Antibody mutations against a Solobacterium phage protein

The target was a phage protein from Solobacterium, or possibly one domain of it: MHERRKGMVQVKVTQDYFDRERDKLMNVDDQFECSQERAELLTMFGVVKIVREDEEIIEETEVTAEE

The starting antibody Fv, with its heavy (HC) and light (LC) chains each numbered sequentially, was: VH: QVQLPESGPRLVKPSETLSLTCSVSGEFDPGLLYLWTWIRQHPGKGLEWIGNINQGGTTYYSPSLKTRLTISIDTSKNQFYLRLNSATAADTAVYYCARYSFDLYLEPSEPDFTVVWGQGTTVTVSS VL: DIVMTQSPLSLPVTPGEPASISCRSSQSLLDLDDNSNFDWYLQKPGQSPQLLIYLTSNRFSGVPDRFSGSGSGTYFTLKISRVEAEDVGVYYCMQVLHSTNTFGQGTKVEIK

The two are predicted to dock like this:
């Protein structure tokens, strides 16, 4: 899927933040597409994570990580 | 211009805790995202990344330091902190703080990413 | 741990000539689970470090276009098309992972 659209990835919001590009408050669990470059910056700043296709399907698992 | 003075004791005894404060001048802009970083530079050597704390409050630490390292922030005081336990002579260095900011502004021809550095403070670990 | 190895460690230059610095990571940045980024920094004599290039090839604000970055995987390059006297200092590559960052050991650029 994403290999045909270079640089576009799906992200999921992990911390509420105001998105000036979209002129709106993004809430935890909101999802959107953006460039790989932008997704990496937003991840570095701690407000999103990049969603892989399998994670998108099972995003609300009841089991947390081992640690 | 935003400034990031580092402060704290310049001489630390072995086995004691190295503690530094980075004070960020200027206003917090709720339209920006921030990332706060510590790095250091040993005498005559290159740069070493210590760790950072991001907007979500998550800390990430250099693997070699993580067992002794705490980074924290007080956004109401616009200050962030470095605490390195059990200091040794190998921790002697110039310590720099830095703040990265990400402006989500849409103009594609302008950078929406900035970084500001402190001037550095020398900490010596010696008996 | 990721190790970033720079080459050369010392680079004497003549002003007006091109210069090239390479950086090799111990693991492919494309194979890591964390999102990865690659930066170049310059520390001029007596100054704090300054960002030159981020995300492999993007020049930071105010950086002259004689600086360019490229690379992928395990091998990254910074090029200066025409070195100027003000370009002296120590250049560092840095691996930027979501969870950790690692500097190379530095390349000292100085006038012959």
């Amino acid at each position: 899927m994403h290999e045909r659209r270079k640089g576009m990835v799906q992200v999921k919001v992990t911390q509420d933040y105001f998105d000036r590009e979209r002129d709106k408050l993004m809430n935890v669990d909101d999802q959107f597409e953006c460039s790989q470059e932008r997704a990496e910056l937003l991840t570095m700043f701690g407000v999103v994570k990049i969603v892989r296709e399998d994670e998108e399907i099972i995003e609300e698992t009841e089991v947390t990580a081992e640690e | 211009q935003v400034q990031l003075p580092e402060s704290g004791p310049r001489l630390v005894k072995p086995s004691e805790t190295l503690s530094l404060t980075c004070s960020v001048s200027g206003e917090f802009d709720p339209g920006l995202l921030y990332l706060w970083t510590w790095i250091r530079q040993h005498p005559g050597k290159g740069l070493e990344w210590i760790g950072n704390i991001n907007q979500g409050g998550t800390t990430y630490y250099s693997p070699s330091l993580k067992t002794r390292l705490t980074i924290s922030i007080d956004t109401s005081k616009n200050q962030f902190y470095l605490r390195l336990n059990s200091a040794t002579a190998a921790d002697t260095a110039v310590y720099y703080c830095a703040r990265y900011s990400f402006d989500l502004y849409l103009e594609p021809s302008e950078p929406d990413f900035t970084v500001v550095w402190g001037q550095g403070t020398t900490v010596t670990v010696s008996s | 741990d990721i190790v970033m190895t720079q080459s050369p460690l010392s680079l004497p230059v003549t002003p007006g000539e091109p210069a090239s610095i390479s950086c090799r990571s111990s693991q492919s940045l494309l194979d890591l689970d964390d999102n990865s980024n690659f930066d170049w920094y310059l520390q001029k004599p007596g100054q704090s470090p300054q960002l030159l290039i981020y995300l492999t090839s993007n020049r930071f604000s105010g950086v002259p276009d004689r600086f360019s970055g490229s690379g992928s995987g395990t091998y990254f390059t910074l090029k200066i098309s025409r070195v100027e006297a003000e370009d002296v200092g120590v250049y560092y590559c840095m691996q930027v992972l979501h969870s950790t960052n690692t500097f190379g050991q530095g390349t000292k650029v100085e006038i012959k």

All structures and binding outcomes here came from computation, and none was measured.

The first mutant was HC Pro111→Asp / LC Asp34→Glu, at positions with no steady hold on the target. It came out ahead in the prediction and became the running best. HC Asp111 still made no contact and LC Glu34 only grazed target Glu40, so the contacts did not explain the gain.

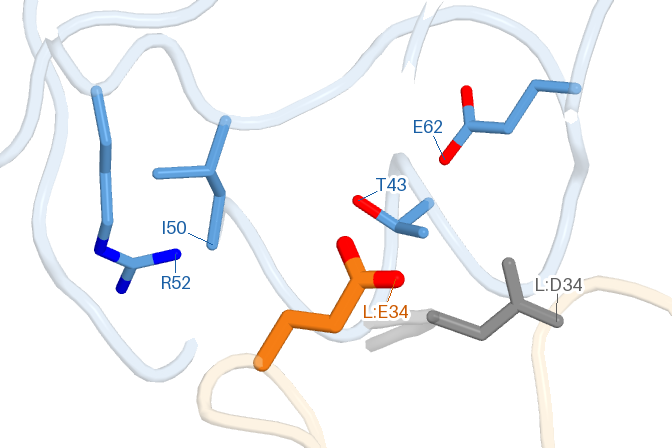
LC Asp34→Glu with target Thr43, Ile50, Arg52 and Glu62, showing the old side chain in gray, the new in orange and the target's residues in blue. Dashes in these pictures mark polar contacts in a single prediction; the text counts only contacts that most of the models share.

Next came HC Asp112→Tyr / LC Asn37→Phe. The aspartate, in CDR-H3, had no lasting contact, and the asparagine, in CDR-L1, brushed target Glu40. Predicted affinity was higher, and both mutations were carried forward. LC Phe37 lay against target Glu40 and Leu41, and HC Tyr112 just reached Leu41. Covering this partly hydrophobic helix with aromatic rings may have helped.

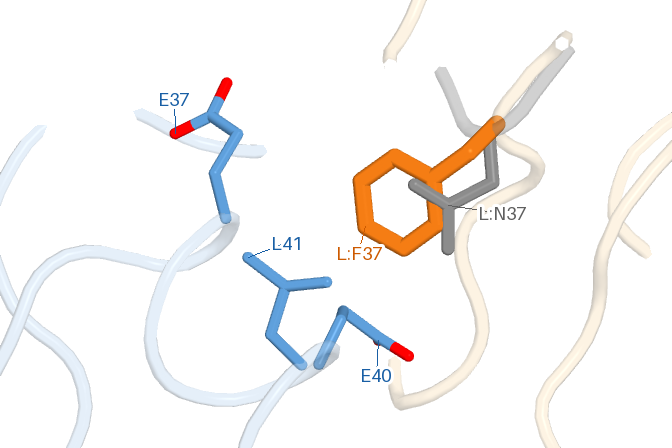
LC Asn37→Phe with target Glu37, Glu40 and Leu41.

HC Tyr112→Phe / LC Asp33→Gly changed residues that lightly touched target Leu41 and Glu40, respectively. The result was a predicted loss. HC Phe112 made no steady contact, LC Gly33 skimmed target Glu37, and the pose shifted, with HC Tyr100 leaving target Phe45. Either the missing hydroxyl or a more flexible loop could have been responsible.

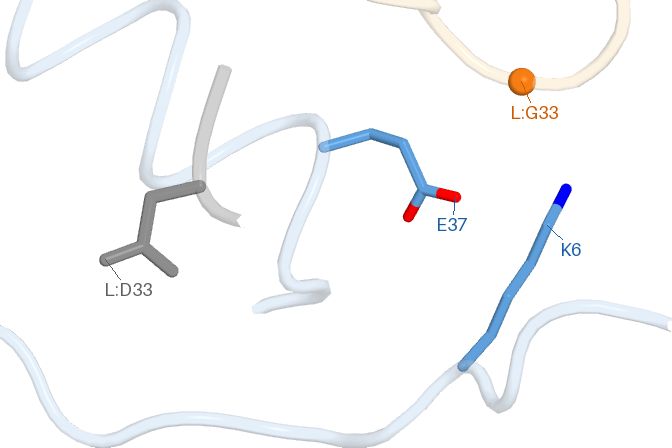
LC Asp33→Gly with target Lys6 and Glu37.

In HC Ser101→Thr / HC Tyr105→Ala / LC Phe38→Tyr, the serine had grazed target Phe45, the tyrosine had rested on target Arg20, and the phenylalanine had lacked a steady partner. This mutant was a better predicted binder and became the running best. HC Ala105 still met Arg20, suggesting that the ring was dispensable. HC Asp29 gained a salt bridge to Arg20, and HC Phe102 reached target Leu42, though CDR-H2 lost hydrogen bonds. The heavy-chain loops may have settled more favorably.

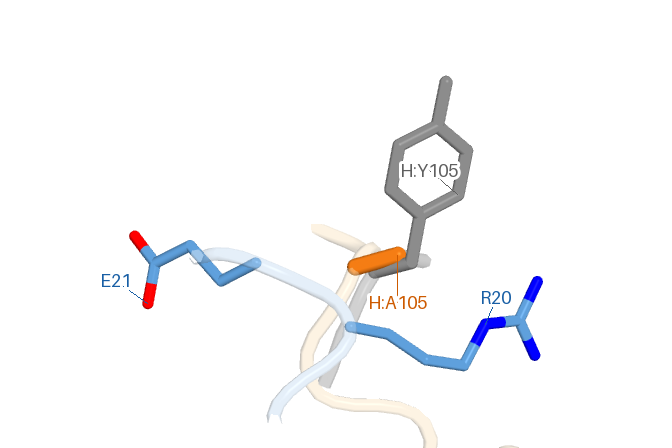
HC Tyr105→Ala with target Arg20 and Glu21.

HC Phe102→Pro / LC Asn35→Pro replaced a ring lying against target Arg38, Leu41, Leu42 and Phe45, and an asparagine at the edge of target Ile50. The predicted loss was large. LC Pro35 met target Glu40, but HC Pro102 kept only Phe45, and the salt bridge from HC Asp103 to target Arg20 disappeared. Proline probably covered too little of the hydrophobic patch and may have distorted CDR-H3.

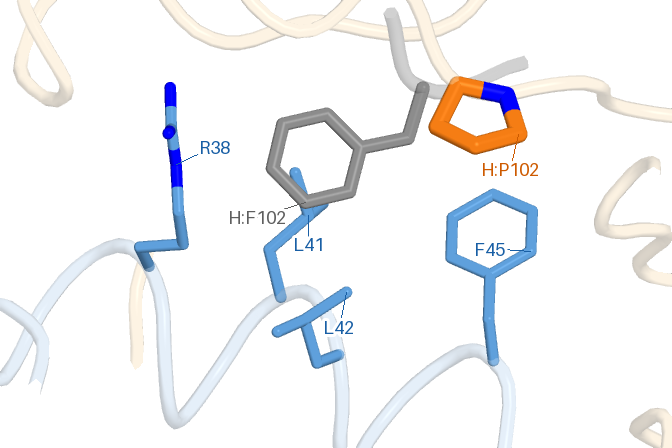
HC Phe102→Pro with target Arg38, Leu41, Leu42 and Phe45.

HC Phe102→Pro / LC Asp33→Ile removed the same ring, along with an aspartate then paired with target Arg52. This mutant fell far behind in the prediction. Its position on the target was too uncertain for contacts to be read. The shared HC Pro102 was the likeliest cause of both losses, though it was never tried alone.

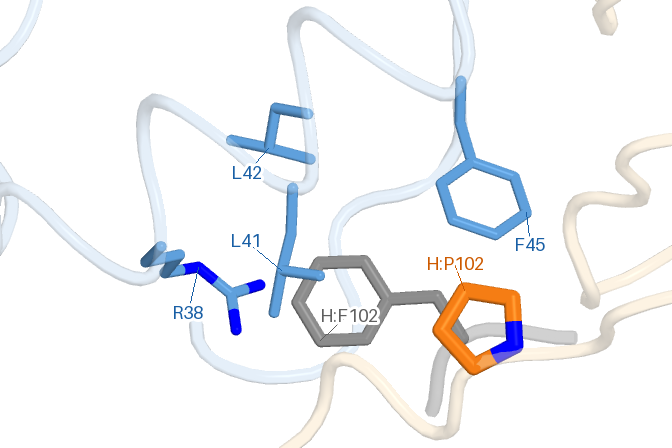
HC Phe102→Pro with target Arg38, Leu41, Leu42 and Phe45.

HC Tyr100→Lys / LC Tyr54→Glu exchanged two rings for charges. The HC tyrosine had contacted target Met44 and Phe45, while the LC tyrosine, in the framework, had hydrogen-bonded to target Glu37 and leaned on Leu41. Predicted affinity was essentially unchanged, and the running best stayed. HC Lys100 still met Phe45, presumably through its aliphatic stem, but LC Glu54 had no steady partner. A hydrogen bond from HC Asn54 to the target Met44 backbone may have compensated.

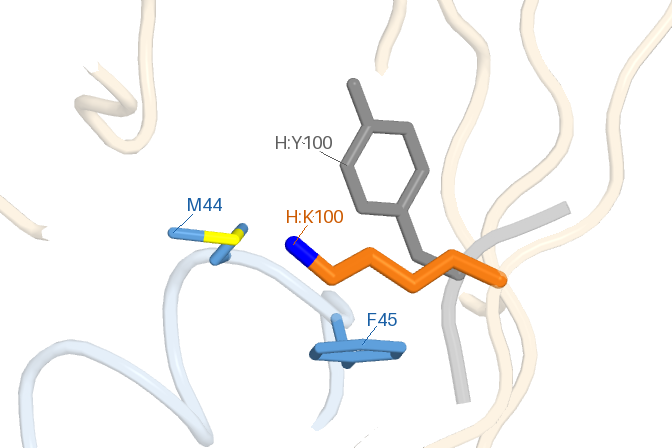
HC Tyr100→Lys with target Met44 and Phe45.

HC Leu35→Tyr / LC Leu55→Asn altered one leucine on target Phe45 and another on target Glu40 and Leu41. It was a poorer predicted binder. HC Tyr35 reached target Met44 as well as Phe45, and LC Asn55 hydrogen-bonded to target Glu37. However, CDR-H3 lost its backbone hydrogen bonds to target Arg38, and HC Asp29 its salt bridge. The bulkier ring may have nudged the neighboring loops.

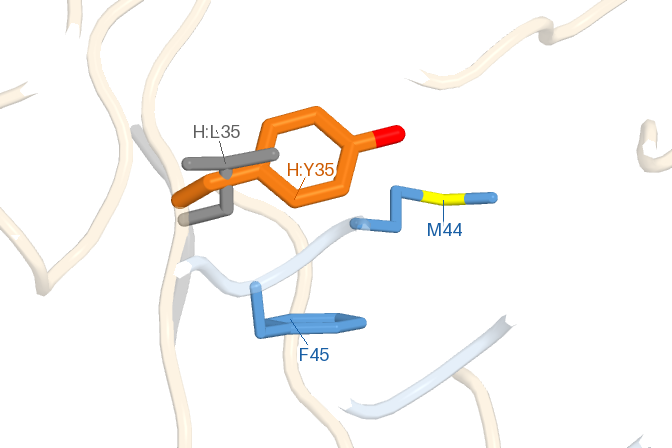
HC Leu35→Tyr with target Met44 and Phe45.

HC Thr58→Asn / HC Tyr100→Met / LC Tyr54→Phe changed a threonine hydrogen-bonded to target Gln15, plus the tyrosines on target Met44 and Phe45 and on Glu37 and Leu41. Predicted affinity was lower. HC Asn58 only brushed target Gly46, HC Met100 kept Phe45, and LC Phe54 made no steady contact. Since replacing both tyrosines had been tolerated before, the lost Gln15 bond was one suspect, but the contacts did not settle it.

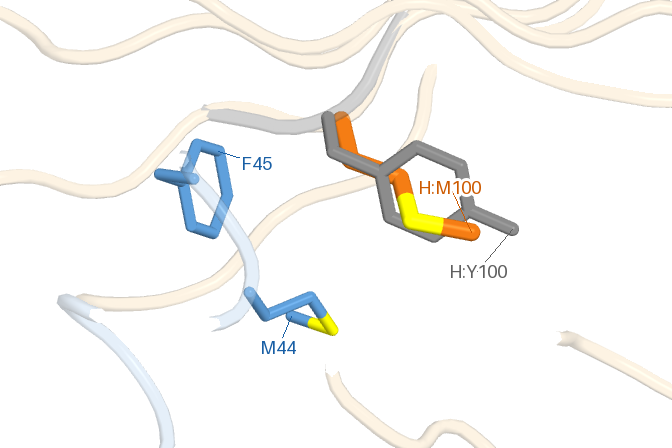
HC Tyr100→Met with target Met44 and Phe45.

Then came HC Gly31→Arg / HC Tyr60→Asn / HC Phe102→Leu / LC Asp33→Ser. The glycine had skimmed target Phe18 and Arg20, the tyrosine had no steady contact, the phenylalanine covered the patch around target Leu41 and Phe45, and the aspartate paired with target Arg52. A predicted gain made this the running best. HC Arg31 lay against Phe18 and Arg20, despite the like charge, and HC Leu102 held Leu41 and Phe45. The salt bridges from LC Asp33 and HC Asp29 were gone. Added packing in CDR-H1 may have outweighed them, although no mutation could be credited alone.

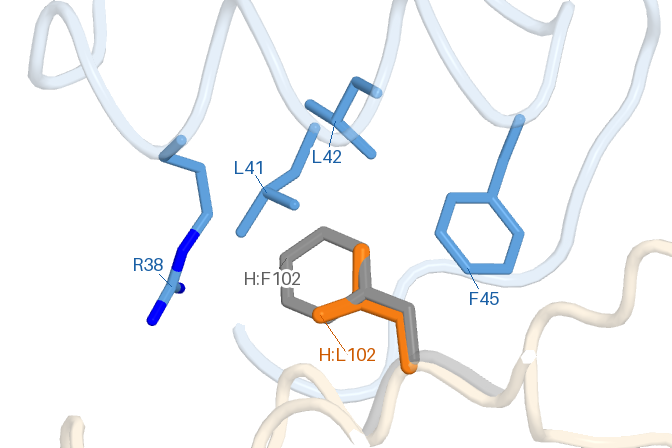
HC Phe102→Leu with target Arg38, Leu41, Leu42 and Phe45.

HC Tyr100→Val / HC Leu102→Ile / HC Leu104→Pro / LC Tyr54→Ile followed. HC Tyr100 had touched target Phe45, HC Leu102 had touched Leu41 and Phe45, and HC Leu104 had lain against Asp19, Arg38 and Leu42. LC Tyr54 had held target Glu37 and Leu41. Predicted affinity was far lower. The valine and HC isoleucine kept their partners, while the LC isoleucine had none. HC Pro104 met target Arg20 and made a backbone hydrogen bond to Arg38, but abandoned Leu42. Proline and β-branched residues may have constrained CDR-H3 unfavorably.

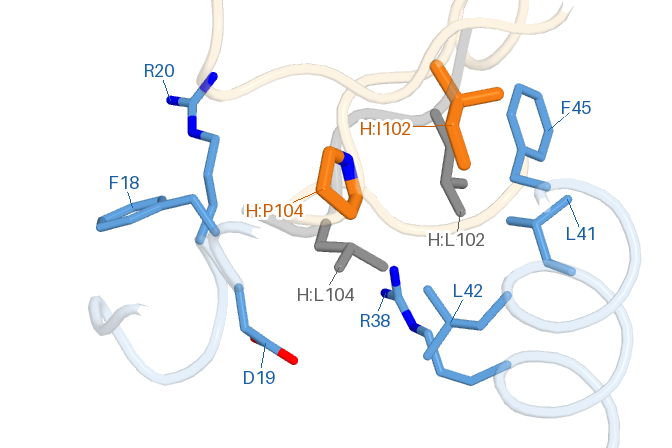
HC Leu104→Pro and HC Leu102→Ile with target Phe18, Asp19, Arg20, Arg38, Leu41, Leu42 and Phe45.

HC Thr58→Gly / HC Tyr112→Leu / LC Phe37→Tyr changed the threonine bonded to target Gln15, a ring on target Arg38 and Leu41, and a ring on target Glu40 and Thr43. It came out about level in the prediction and was not kept. HC Leu112 retained Leu41, LC Tyr37 retained Glu40, and HC Glu107 gained a salt bridge to Arg38, perhaps offsetting the lost contacts. HC Gly58 only grazed Gln15, so neither that hydrogen bond nor the HC Tyr112 hydroxyl seemed essential.

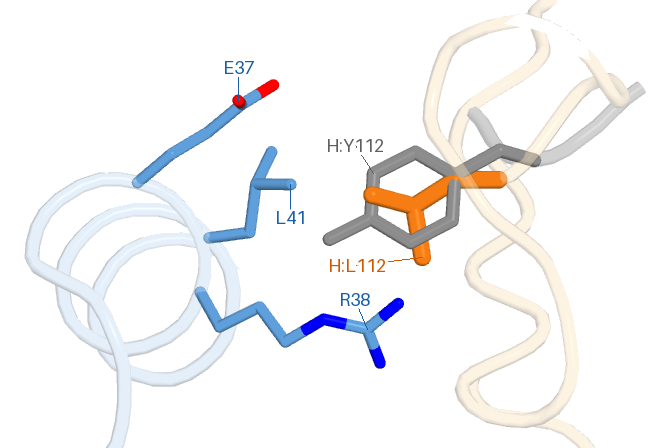
HC Tyr112→Leu with target Glu37, Arg38 and Leu41.

In HC Asn54→Phe / HC Gly56→Gln / HC Tyr100→Met / LC Leu30→Asp, the asparagine had hydrogen-bonded to target Gln15 and the Phe45 backbone. The glycine had brushed Gln15, the tyrosine had rested on Phe45, and the leucine had no steady contact. This was a much poorer predicted binder. HC Phe54 spread over target Gln15, Phe45, Gly46 and Val47, but could not make those hydrogen bonds, and HC Tyr112 and LC Tyr54 lost contacts with the helix. Extra bulk in CDR-H2 may have displaced the antibody.

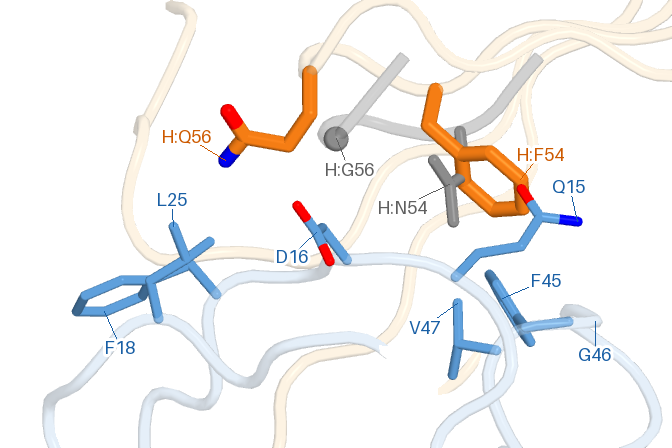
HC Asn54→Phe and HC Gly56→Gln with target Gln15, Asp16, Phe18, Leu25, Phe45, Gly46 and Val47.

HC Leu106→Lys / LC Leu30→Pro / LC Phe37→Ala / LC Leu55→Ala came next. HC Leu106 had grazed target Arg38, LC Leu30 had no steady partner, and LC Phe37 and Leu55 had together covered target Glu40, Leu41 and Thr43. Predicted affinity hardly moved, and the running best remained. LC Ala37 lost contact and LC Ala55 kept only Glu40, while HC Lys106 made a backbone hydrogen bond to Arg38. This light-chain packing was apparently replaceable.

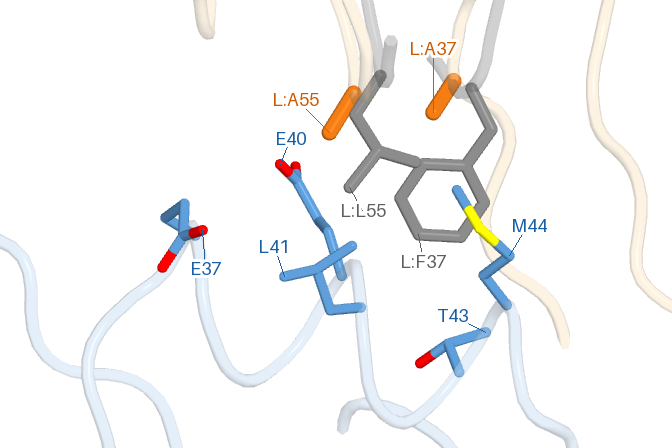
LC Leu55→Ala and LC Phe37→Ala with target Glu37, Glu40, Leu41, Thr43 and Met44.

LC Asn58→Lys / LC His98→Asp replaced an asparagine just touching target Glu37 and a histidine without steady contact. There was no clear predicted gain or loss, and neither mutation was kept. LC Lys58 formed a salt bridge with Glu37, and LC Asp98 brushed target Thr43. The new ion pair may have done little more than repay the cost of shedding water.

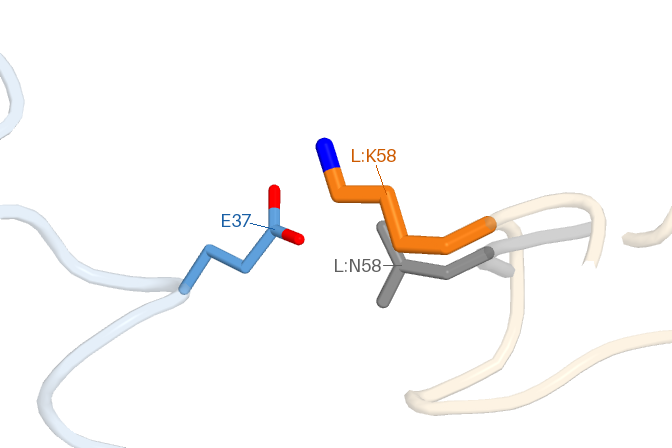
LC Asn58→Lys with target Glu37.

The overall best was therefore the mutant that introduced HC Arg31 and HC Leu102, on top of the earlier gains. It had a confidently modelled interface and was a far better predicted binder than the starting antibody: VH: QVQLPESGPRLVKPSETLSLTCSVSGEFDPRLLYLWTWIRQHPGKGLEWIGNINQGGTTNYSPSLKTRLTISIDTSKNQFYLRLNSATAADTAVYYCARYTLDLALEPSEDYFTVVWGQGTTVTVSS VL: DIVMTQSPLSLPVTPGEPASISCRSSQSLLDLSENSFYDWYLQKPGQSPQLLIYLTSNRFSGVPDRFSGSGSGTYFTLKISRVEAEDVGVYYCMQVLHSTNTFGQGTKVEIK

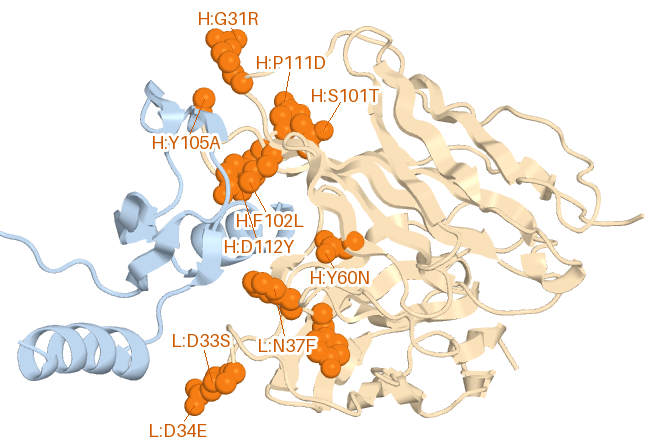
The whole final complex, with the target in pale blue, the antibody in pale orange and side chains that differ from the start as orange spheres.

The predictions favored hydrophobic cover for target Leu41, Leu42, Met44 and Phe45, supplied by HC Leu33, Leu35, Tyr100, Leu102, Leu104, Tyr112 and Phe113. HC position 102 suited leucine or phenylalanine, while positions 100 and 112 tolerated some non-aromatic side chains. At the polar edges, the favored design used a compact hydrogen-bonding HC Asn54 for target Gln15 and the Phe45 backbone, and an acidic HC Asp103 for target Arg20, with long HC Arg31 and small HC Ala105 alongside. LC Phe37, Tyr54 and Leu55 lined the helix around target Glu37, Glu40 and Leu41, but appeared more forgiving.

With the caution that mutations always came in groups, the predictions argued against proline at HC 102 or 104 and against added bulk at HC 35, 54 or 56. They also gave no reason to expect that an extra salt bridge at the rim would be enough to raise affinity.